Substitutions in a nanobody against molybdopterin synthase

A tryptophan set in a helix, one turn from an arginine, is the most distinctive residue of this site on the molybdopterin synthase catalytic subunit. The structures here are predicted, and every binding verdict is computed from their interfaces rather than measured.

Target sequence: MPRIHVQVQTEPFDPTHESTLLLAGHPDVGAMASFVGLVRGDGGLCSMELEHYPGMTESMMTRIAESAVSRFGLLGCTIIHRVGRLTVGAPIVLVLCTAAHRGTAFAAVEFVMDWLKSRAPFWKKEEFSDGRIQWVQPREQDAHSLQRWEDGQGDSPGIASPSSPAPPSKAE

Starting nanobody: EVQLVESGGGQVETGGSLRLSCQASGSISSIGLMAWFRQRPGKEREFVATILRGFPENTYGSSVKGRFTISRDNAKSTVYLQMNSLKPEDTAVYYCYAQELGSRSWGQGTQVTVSS

Predicted structure:
């Protein structure tokens, strides 16, 4: 059975610990891909506050993980997302995907992150050094990235990854 | 900001069915997330079902999975919650929810009462 672990939490996560848990007792895993999103300090950003609706967020993240497992044949998928107040440089999201082969693992991480970035029900309030406060909105570029995963396409991007997604910007 | 109005609530016996409707004030075809929540007496508001634009499958709270179905009709700007095999613990005020582009909208709720 593929392992799925989804968590929304205020506390920092430990990628090494989570990797150990996901790999334990799974000799068929040939690759693990990981992604850690960080709060960037662009434009004078000091901190952000993330809100969510408990239950809905976890259910959505679980569904994304389940879809990734089904679509890519993953052996495991861990998604941990932080909420609450985060300062610049803080880790905000961890995605781990395990598979038999590396191309599959990387493609799955891209798939999970594209959906989280565009559709996960987080509200972000950014606070800046000059005193500005703003609510972050989804980017049109993020919606564009989803096109390759929507119904009617269905295919993995392939083993070579010339179209790897850009690193997360800031509210990941 | 879209305005949401729920309807279709009422009283029904255990084992019965109801269909809730959520009428939006404008087009819902571009809304990324539509959902139903409920608040049972004395409890916090809890997640019931979500429909995510462009994602092939809907999500459900564990207590309603297999009994409730969320759907949308973009032409009518309406989201539905089909509730089957109702139980007394499903008694609650049901709220429609929409989230798009930094905007969150709640309906005022519709009461569902499931009697023994």
């Amino acid at each position: 059975m593929p392992r799925i672990h989804v968590q929304v939490q205020t506390e920092p996560f430990d990628p090494t610990h989570e990797s150990t848990l996901l790999l334990a007792g799974h000799p068929d895993v040939g690759a693990m891909a990981s992604f850690v999103g960080l709060v960037r300090g662009d434009g004078g950003l000091c901190s952000m506050e993330l809100e969510h609706y408990p239950g809905m967020t976890e259910s959505m993240m679980t569904r994304i993980a389940e879809s990734a497992v089904s679509r890519f044949g993953l052996l495991g998928c861990t998604i941990i997302h932080r909420v609450g107040r985060l300062t610049v440089g803080a880790p905000i999201v961890l995605v781990l995907c395990t598979a038999a082969h590396r191309g599959t693992a990387f493609a799955a991480v891209e798939f999970v992150m594209d959906w989280l970035k565009s559709r996960a029900p987080f509200w972000k309030k950014e606070e800046f050094s000059d005193g500005r406060i703003q609510w972050v909105q989804p980017r049109e570029q993020d919606a564009h990235s989803l096109q390759r995963w929507e119904d009617g396409q269905g295919d993995s991007p392939g083993i070579a990854s010339p179209s790897s997604p850009a690193p997360p910007s800031k509210a990941e | 900001e879209v305005q949401l109005v729920e309807s279709g609530g009422g009283q029904v016996e255990t084992g019965g069915s109801l269909r809730l409707s959520c009428q939006a004030s404008g087009s819902i075809s571009s809304i990324g997330l539509m959902a139903w929540f409920r608040q049972r007496p004395g409890k916090e508001r809890e997640f019931v079902a979500t429909i995510l634009r462009g994602f092939p499958e809907n999500t459900y709270g564990s207590s309603v999975k297999g009994r409730f179905t969320i759907s949308r009709d973009n032409a009518k700007s309406t989201v539905y919650l089909q509730m089957n095999s109702l139980k007394p613990e499903d008694t609650a005020v049901y709220y429609c929810y929409a989230q798009e582009l930094g905007s969150r909208s709640w309906g005022q709720g519709t009461q569902v009462t499931v009697s023994s």

Numbering runs sequentially along each chain, not by an antibody scheme. Every substitution is in the binder, and each mutant is built from and compared with the current lead, the best design so far. The first lead is the starting nanobody, which cannot be placed reliably on the target.

1. P56R puts arginine in place of a CDR2 proline whose contacts are unknown. What is the predicted binding verdict? Result: Unfavorable, with weaker binding predicted. The mutant cannot be placed reliably either, so the comparison is uncertain and no contact explains it.

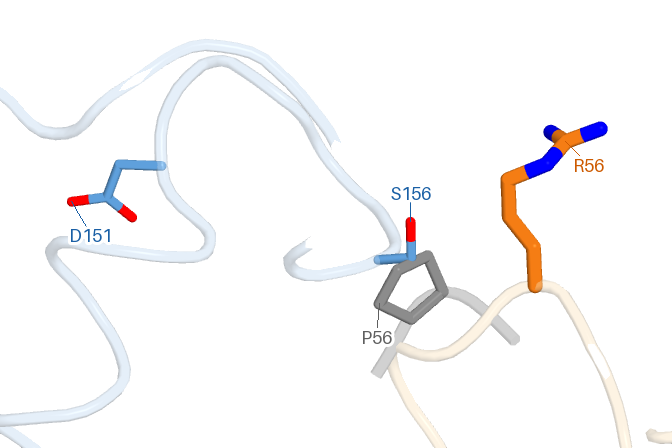
P56R near target D151 and S156, with the old side chain gray, the new one orange and target residues blue. These views use one predicted model apiece and draw its polar contacts as dashes; the text counts only contacts that most of the models share.

2. E57W replaces the next CDR2 residue, a glutamate, also without known contacts. Is this bad news for predicted binding? Result: No, it is good news. A credible pose emerges, with W57 against the target's helical R63 and S67. A broad indole ring can lie along an arginine side chain, which may anchor the loop. This mutant becomes the lead.

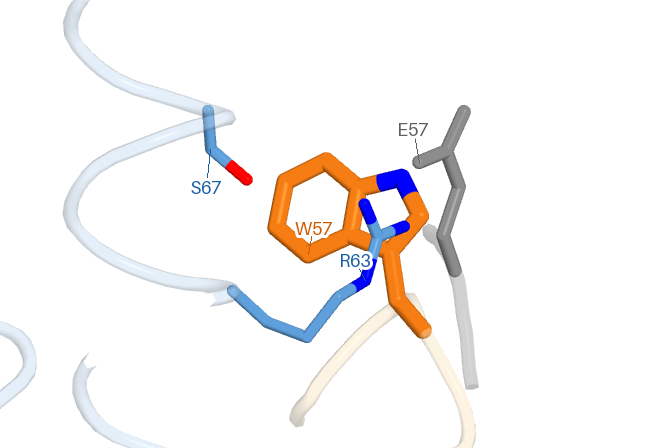
E57W with target R63 and S67.

3. G54F adds a ring at a CDR2 glycine that only grazes target W115 and R119. Is the mutant predicted to improve on the current lead? Result: No, it is a step backward. F54 rests on target R119, but binder L52 loses its hold on that arginine. The loop may need glycine's small size or backbone freedom here.

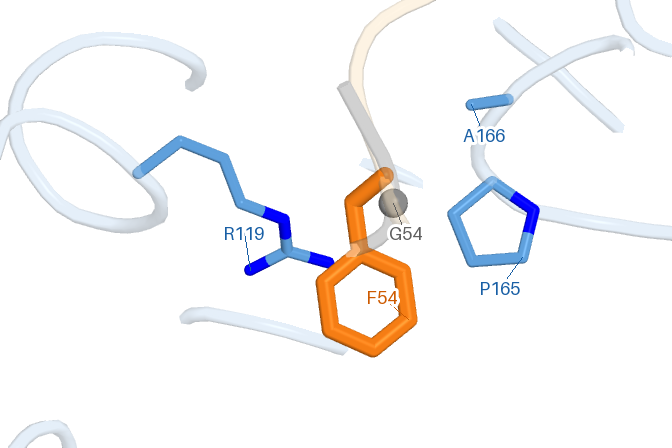
G54F with target R119, P165 and A166.

4. W57E restores the glutamate where tryptophan meets target R63 and S67, while L101D replaces a CDR3 leucine lying against target V136 and Q137. What outcome would you anticipate? Result: A predicted decline. E57 forms a salt bridge with R63 but leaves S67, and D101 retains only Q137. The pose shifts: binder R104 gains a hydrogen bond to target Y53, but binder R53 nears the like-charged target R119, binder F55 leaves target M60, and binder T59 loses its hydrogen bond to target S59. In line with mutant 2, the salt bridge seems a poor trade for the ring, though L101D may share the blame.

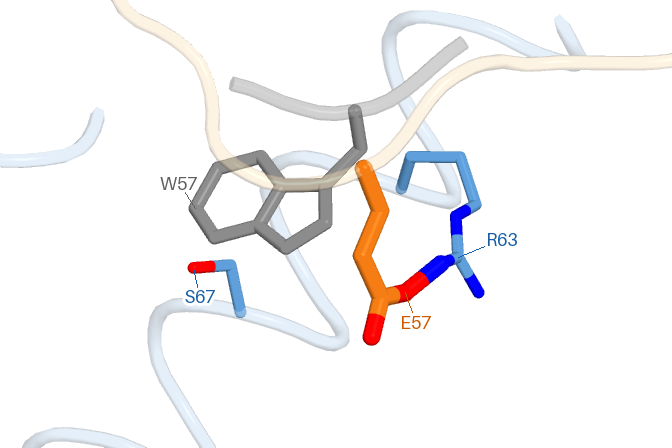
W57E with target R63 and S67.

5. E100R reverses the charge of a CDR3 residue with no lasting target contact, and L101A trims the leucine touching target V136 and Q137. Would one anticipate weaker binding than with the current lead? Result: No, better binding is predicted. R100 brushes target W123, A101 keeps Q137, and binder T50 gains contact with target M60. Less bulk or the changed charge may help CDR3 settle, but neither substitution is tested alone. Both are carried forward.

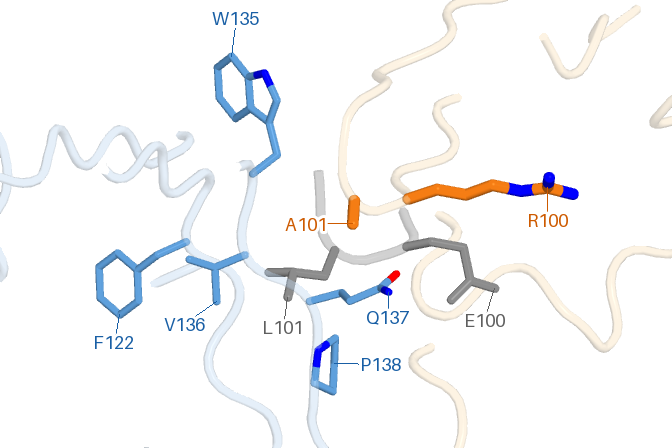
L101A and E100R with target F122, W135, V136, Q137 and P138.

6. L52W enlarges a CDR2 leucine touching target M60 and R119, and R100D replaces the arginine that brushes target W123. What is the verdict on this pair? Result: Indifferent, with no real change in predicted binding. Both new residues keep the old contacts, while binder L33, T50 and R104 lose target P121, M60 and Y53, respectively. Either both positions are tolerant or the effects cancel. The lead is unchanged.

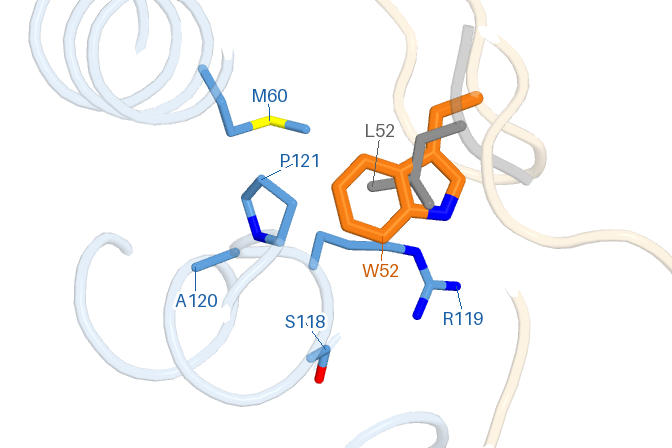
L52W with target M60, S118, R119, A120 and P121.

7. L52I swaps that same leucine, against target M60 and R119, for its isomer. Is that bad news for binding? Result: No, the prediction is good news. I52 keeps R119 but leaves M60, as do binder T50 and T59, and binder R104 leaves target Y53. These losses do not explain the gain, although branching nearer the backbone might steady CDR2. I52 joins the lead.

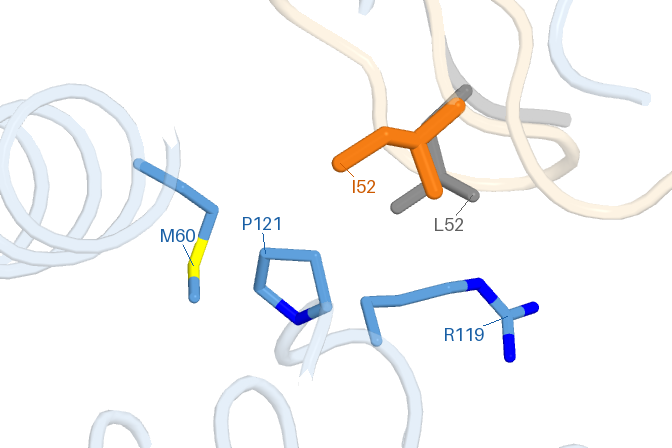
L52I with target M60, R119 and P121.

8. P56R is tried in the current lead, where the proline sits against target W115 and against P167 in the target's C-terminal tail. Is an improvement predicted? Result: No, a large step backward. R56 merely skims target G154 and A160, and binder G54 loses its backbone hydrogen bond to target R119. Proline probably both shapes the loop and offers W115 a compact, nonpolar ring.

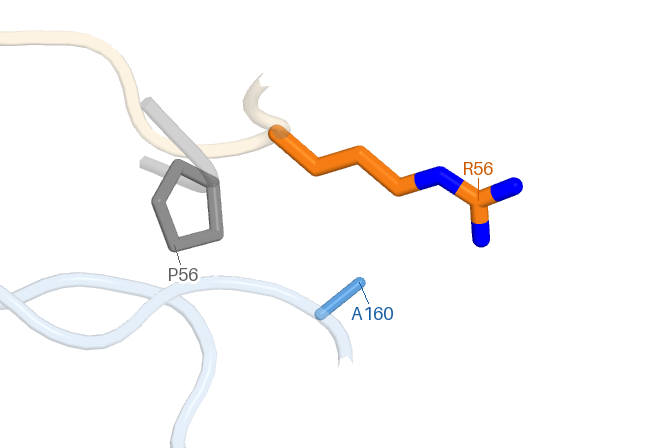
P56R with target A160, the old binder laid onto the new pose.

9. P56I replaces the proline touching target W115 and P167, while Y97K replaces a CDR3 tyrosine resting on target Y53. What would you anticipate for binding? Result: A steep predicted decline. The mutant has no trustworthy pose, so new contacts cannot be assigned. Losing the proline's constraint, the aromatic pairing or both could be responsible.

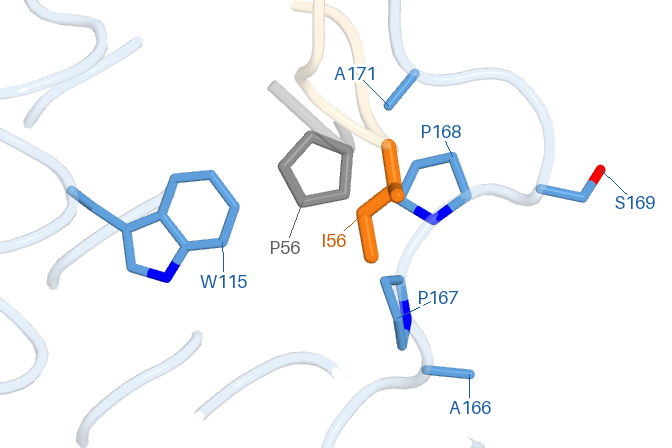
P56I with target W115, A166, P167, P168, S169 and A171, the mutant laid onto the earlier design's pose.

10. P56T alone puts a small polar residue where proline meets target W115 and P167. Should this mutant bind less well than the current lead? Result: Yes, much weaker binding is anticipated. Again no dependable pose emerges. Threonine is close to proline in size, so size alone seems insufficient.

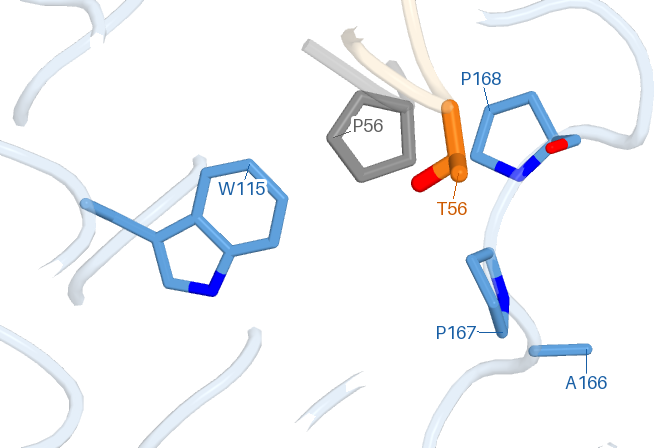
P56T with target W115, A166, P167 and P168, the mutant laid onto the earlier design's pose.

11. W57Y shrinks the aromatic residue against target R63 and S67, and R100V replaces an arginine whose backbone now hydrogen-bonds to target W123. What is the binding verdict? Result: Unfavorable, with far weaker binding predicted. Y57 keeps only R63, and V100 has no persistent contact. Binder I52 gains target M60 and binder F55 gains R63, but F55 loses its contact and binder G54 its hydrogen bond with target R119. Tyrosine may be too small to hold CDR2 in place, though valine's share is unresolved.

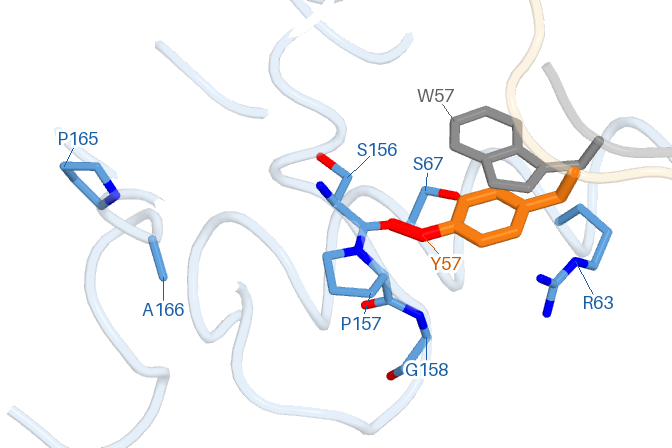
W57Y with target R63, S67, S156, P157, G158, P165 and A166.

12. R104H changes a CDR3 arginine that forms a salt bridge with target E51 and lies against target W123, both in strands. Is this bad news for predicted binding? Result: Yes, very bad news. H104 only grazes target Y53, and the pose shifts, with binder I52 reaching target M60. Shorter and mostly uncharged, histidine probably can neither pair with the glutamate nor stretch along the indole.

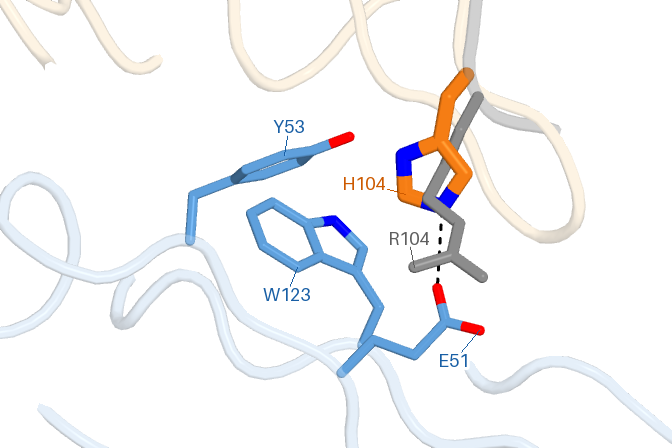
R104H with target E51, Y53 and W123.

13. P56A leaves just a methyl group where proline touches target W115 and P167. Is it predicted to beat the current lead? Result: No, it falls far behind. A56 makes no stable contact and the binder moves. Its I52 gains target M60, but its F55 leaves target I64 and its T59 loses the hydrogen bond to target S59. Even a small nonpolar residue apparently cannot stand in for proline's ring.

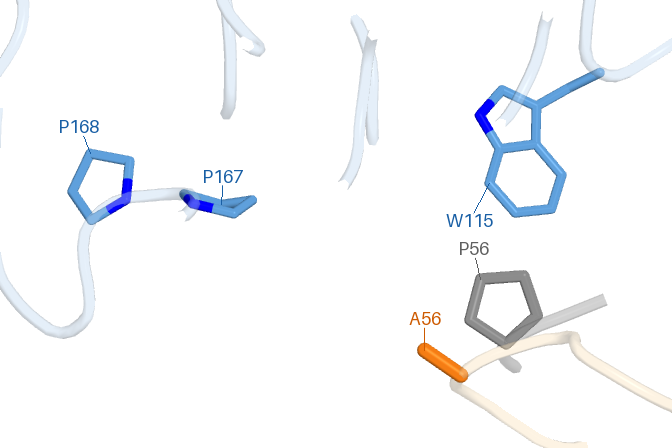
P56A with target W115, P167 and P168.

14. G32Q adds a side chain at a CDR1 glycine with no regular target contact, and S103M lengthens a CDR3 serine that brushes target W123. What outcome would you expect? Result: A predicted improvement. Q32 hydrogen-bonds to the backbone of target A120, M103 still only brushes W123, and binder I52 regains target M60. Glutamine's amide suits an exposed loop backbone and may explain the gain, but the substitutions are not tested separately. Both enter the lead.

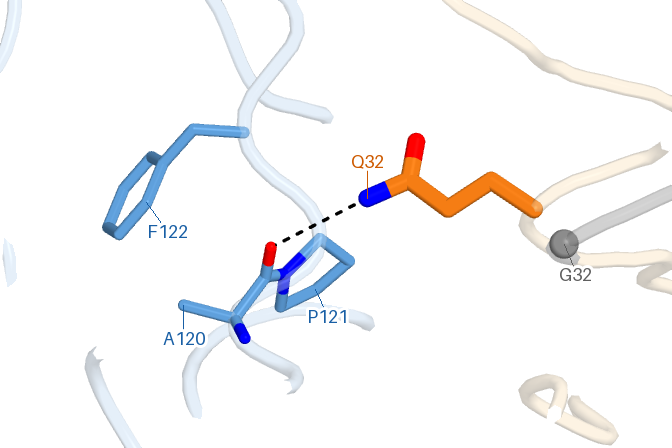
G32Q with target A120, P121 and F122.

15. F55Q replaces a CDR2 phenylalanine nestled among target M60, I64, W115 and R119, while P56F replaces the proline against W115. Would one anticipate weaker binding? Result: Yes, far weaker binding is predicted. Q55 finds no lasting partner, while F56 touches target R63 and P157 and hydrogen-bonds to R63 through its backbone. In the shifted pose, binder W57 trades target S67 for M60 and I64, and binder I52 meets R119, but binder R53 and G54 lose their backbone hydrogen bonds to R119. A polar amide probably suits this greasy patch poorly, though losing the proline could be enough.

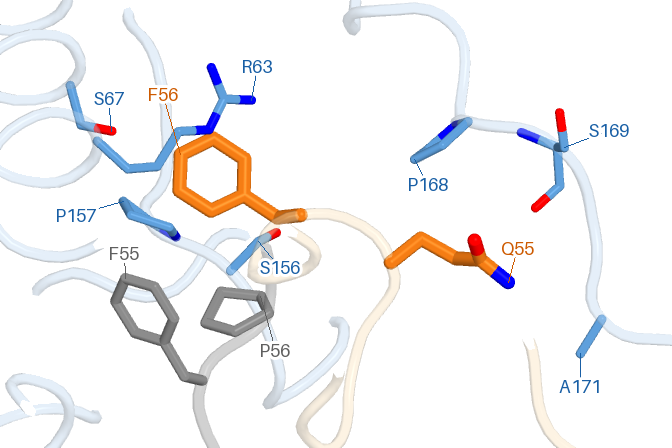
P56F and F55Q with target R63, S67, S156, P157, P168, S169 and A171.

The best design overall is mutant 14, carrying G32Q, L52I, E57W, E100R, L101A and S103M. Its predicted binding is far better than that of the start, and its interface is modelled with confidence.

Final sequence: EVQLVESGGGQVETGGSLRLSCQASGSISSIQLMAWFRQRPGKEREFVATIIRGFPWNTYGSSVKGRFTISRDNAKSTVYLQMNSLKPEDTAVYYCYAQRAGMRSWGQGTQVTVSS

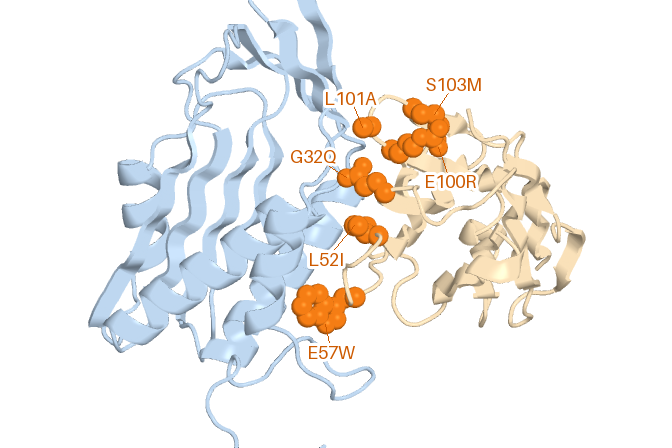
The final complex, with the target pale blue, the binder pale orange and side chains that differ from the start as orange spheres.

Against the target's helices, the predictions favor a compact, largely nonpolar CDR2. That means binder I52 beside target M60 and P121, aromatic F55 among target M60, I64, W115 and R119, proline at 56 against W115, and tryptophan at 57 across target R63, S67 and W115. Binder R53 and G54 hold target R119 through their backbones.

At the target's strands and loops, the predictions favor a long, positive side chain at binder 104 for target E51 and W123. The best design also places binder Q32, Q99 and R100 in hydrogen bonds with target A120, P121 and W123, respectively, and a small A101 against target W135 and Q137. Binder F37, Y97 and W106 surround target Y53 with rings, while binder L33, F37, F47 and T50 cover target M56, although these contacts are largely untested.

The predictions argue against replacing binder P56, adding bulk at G54 or shortening R104 to histidine. Less firmly, because those substitutions come in pairs, they also discourage giving up the binder's aromatic F55 and Y97 or exchanging its W57 for tyrosine.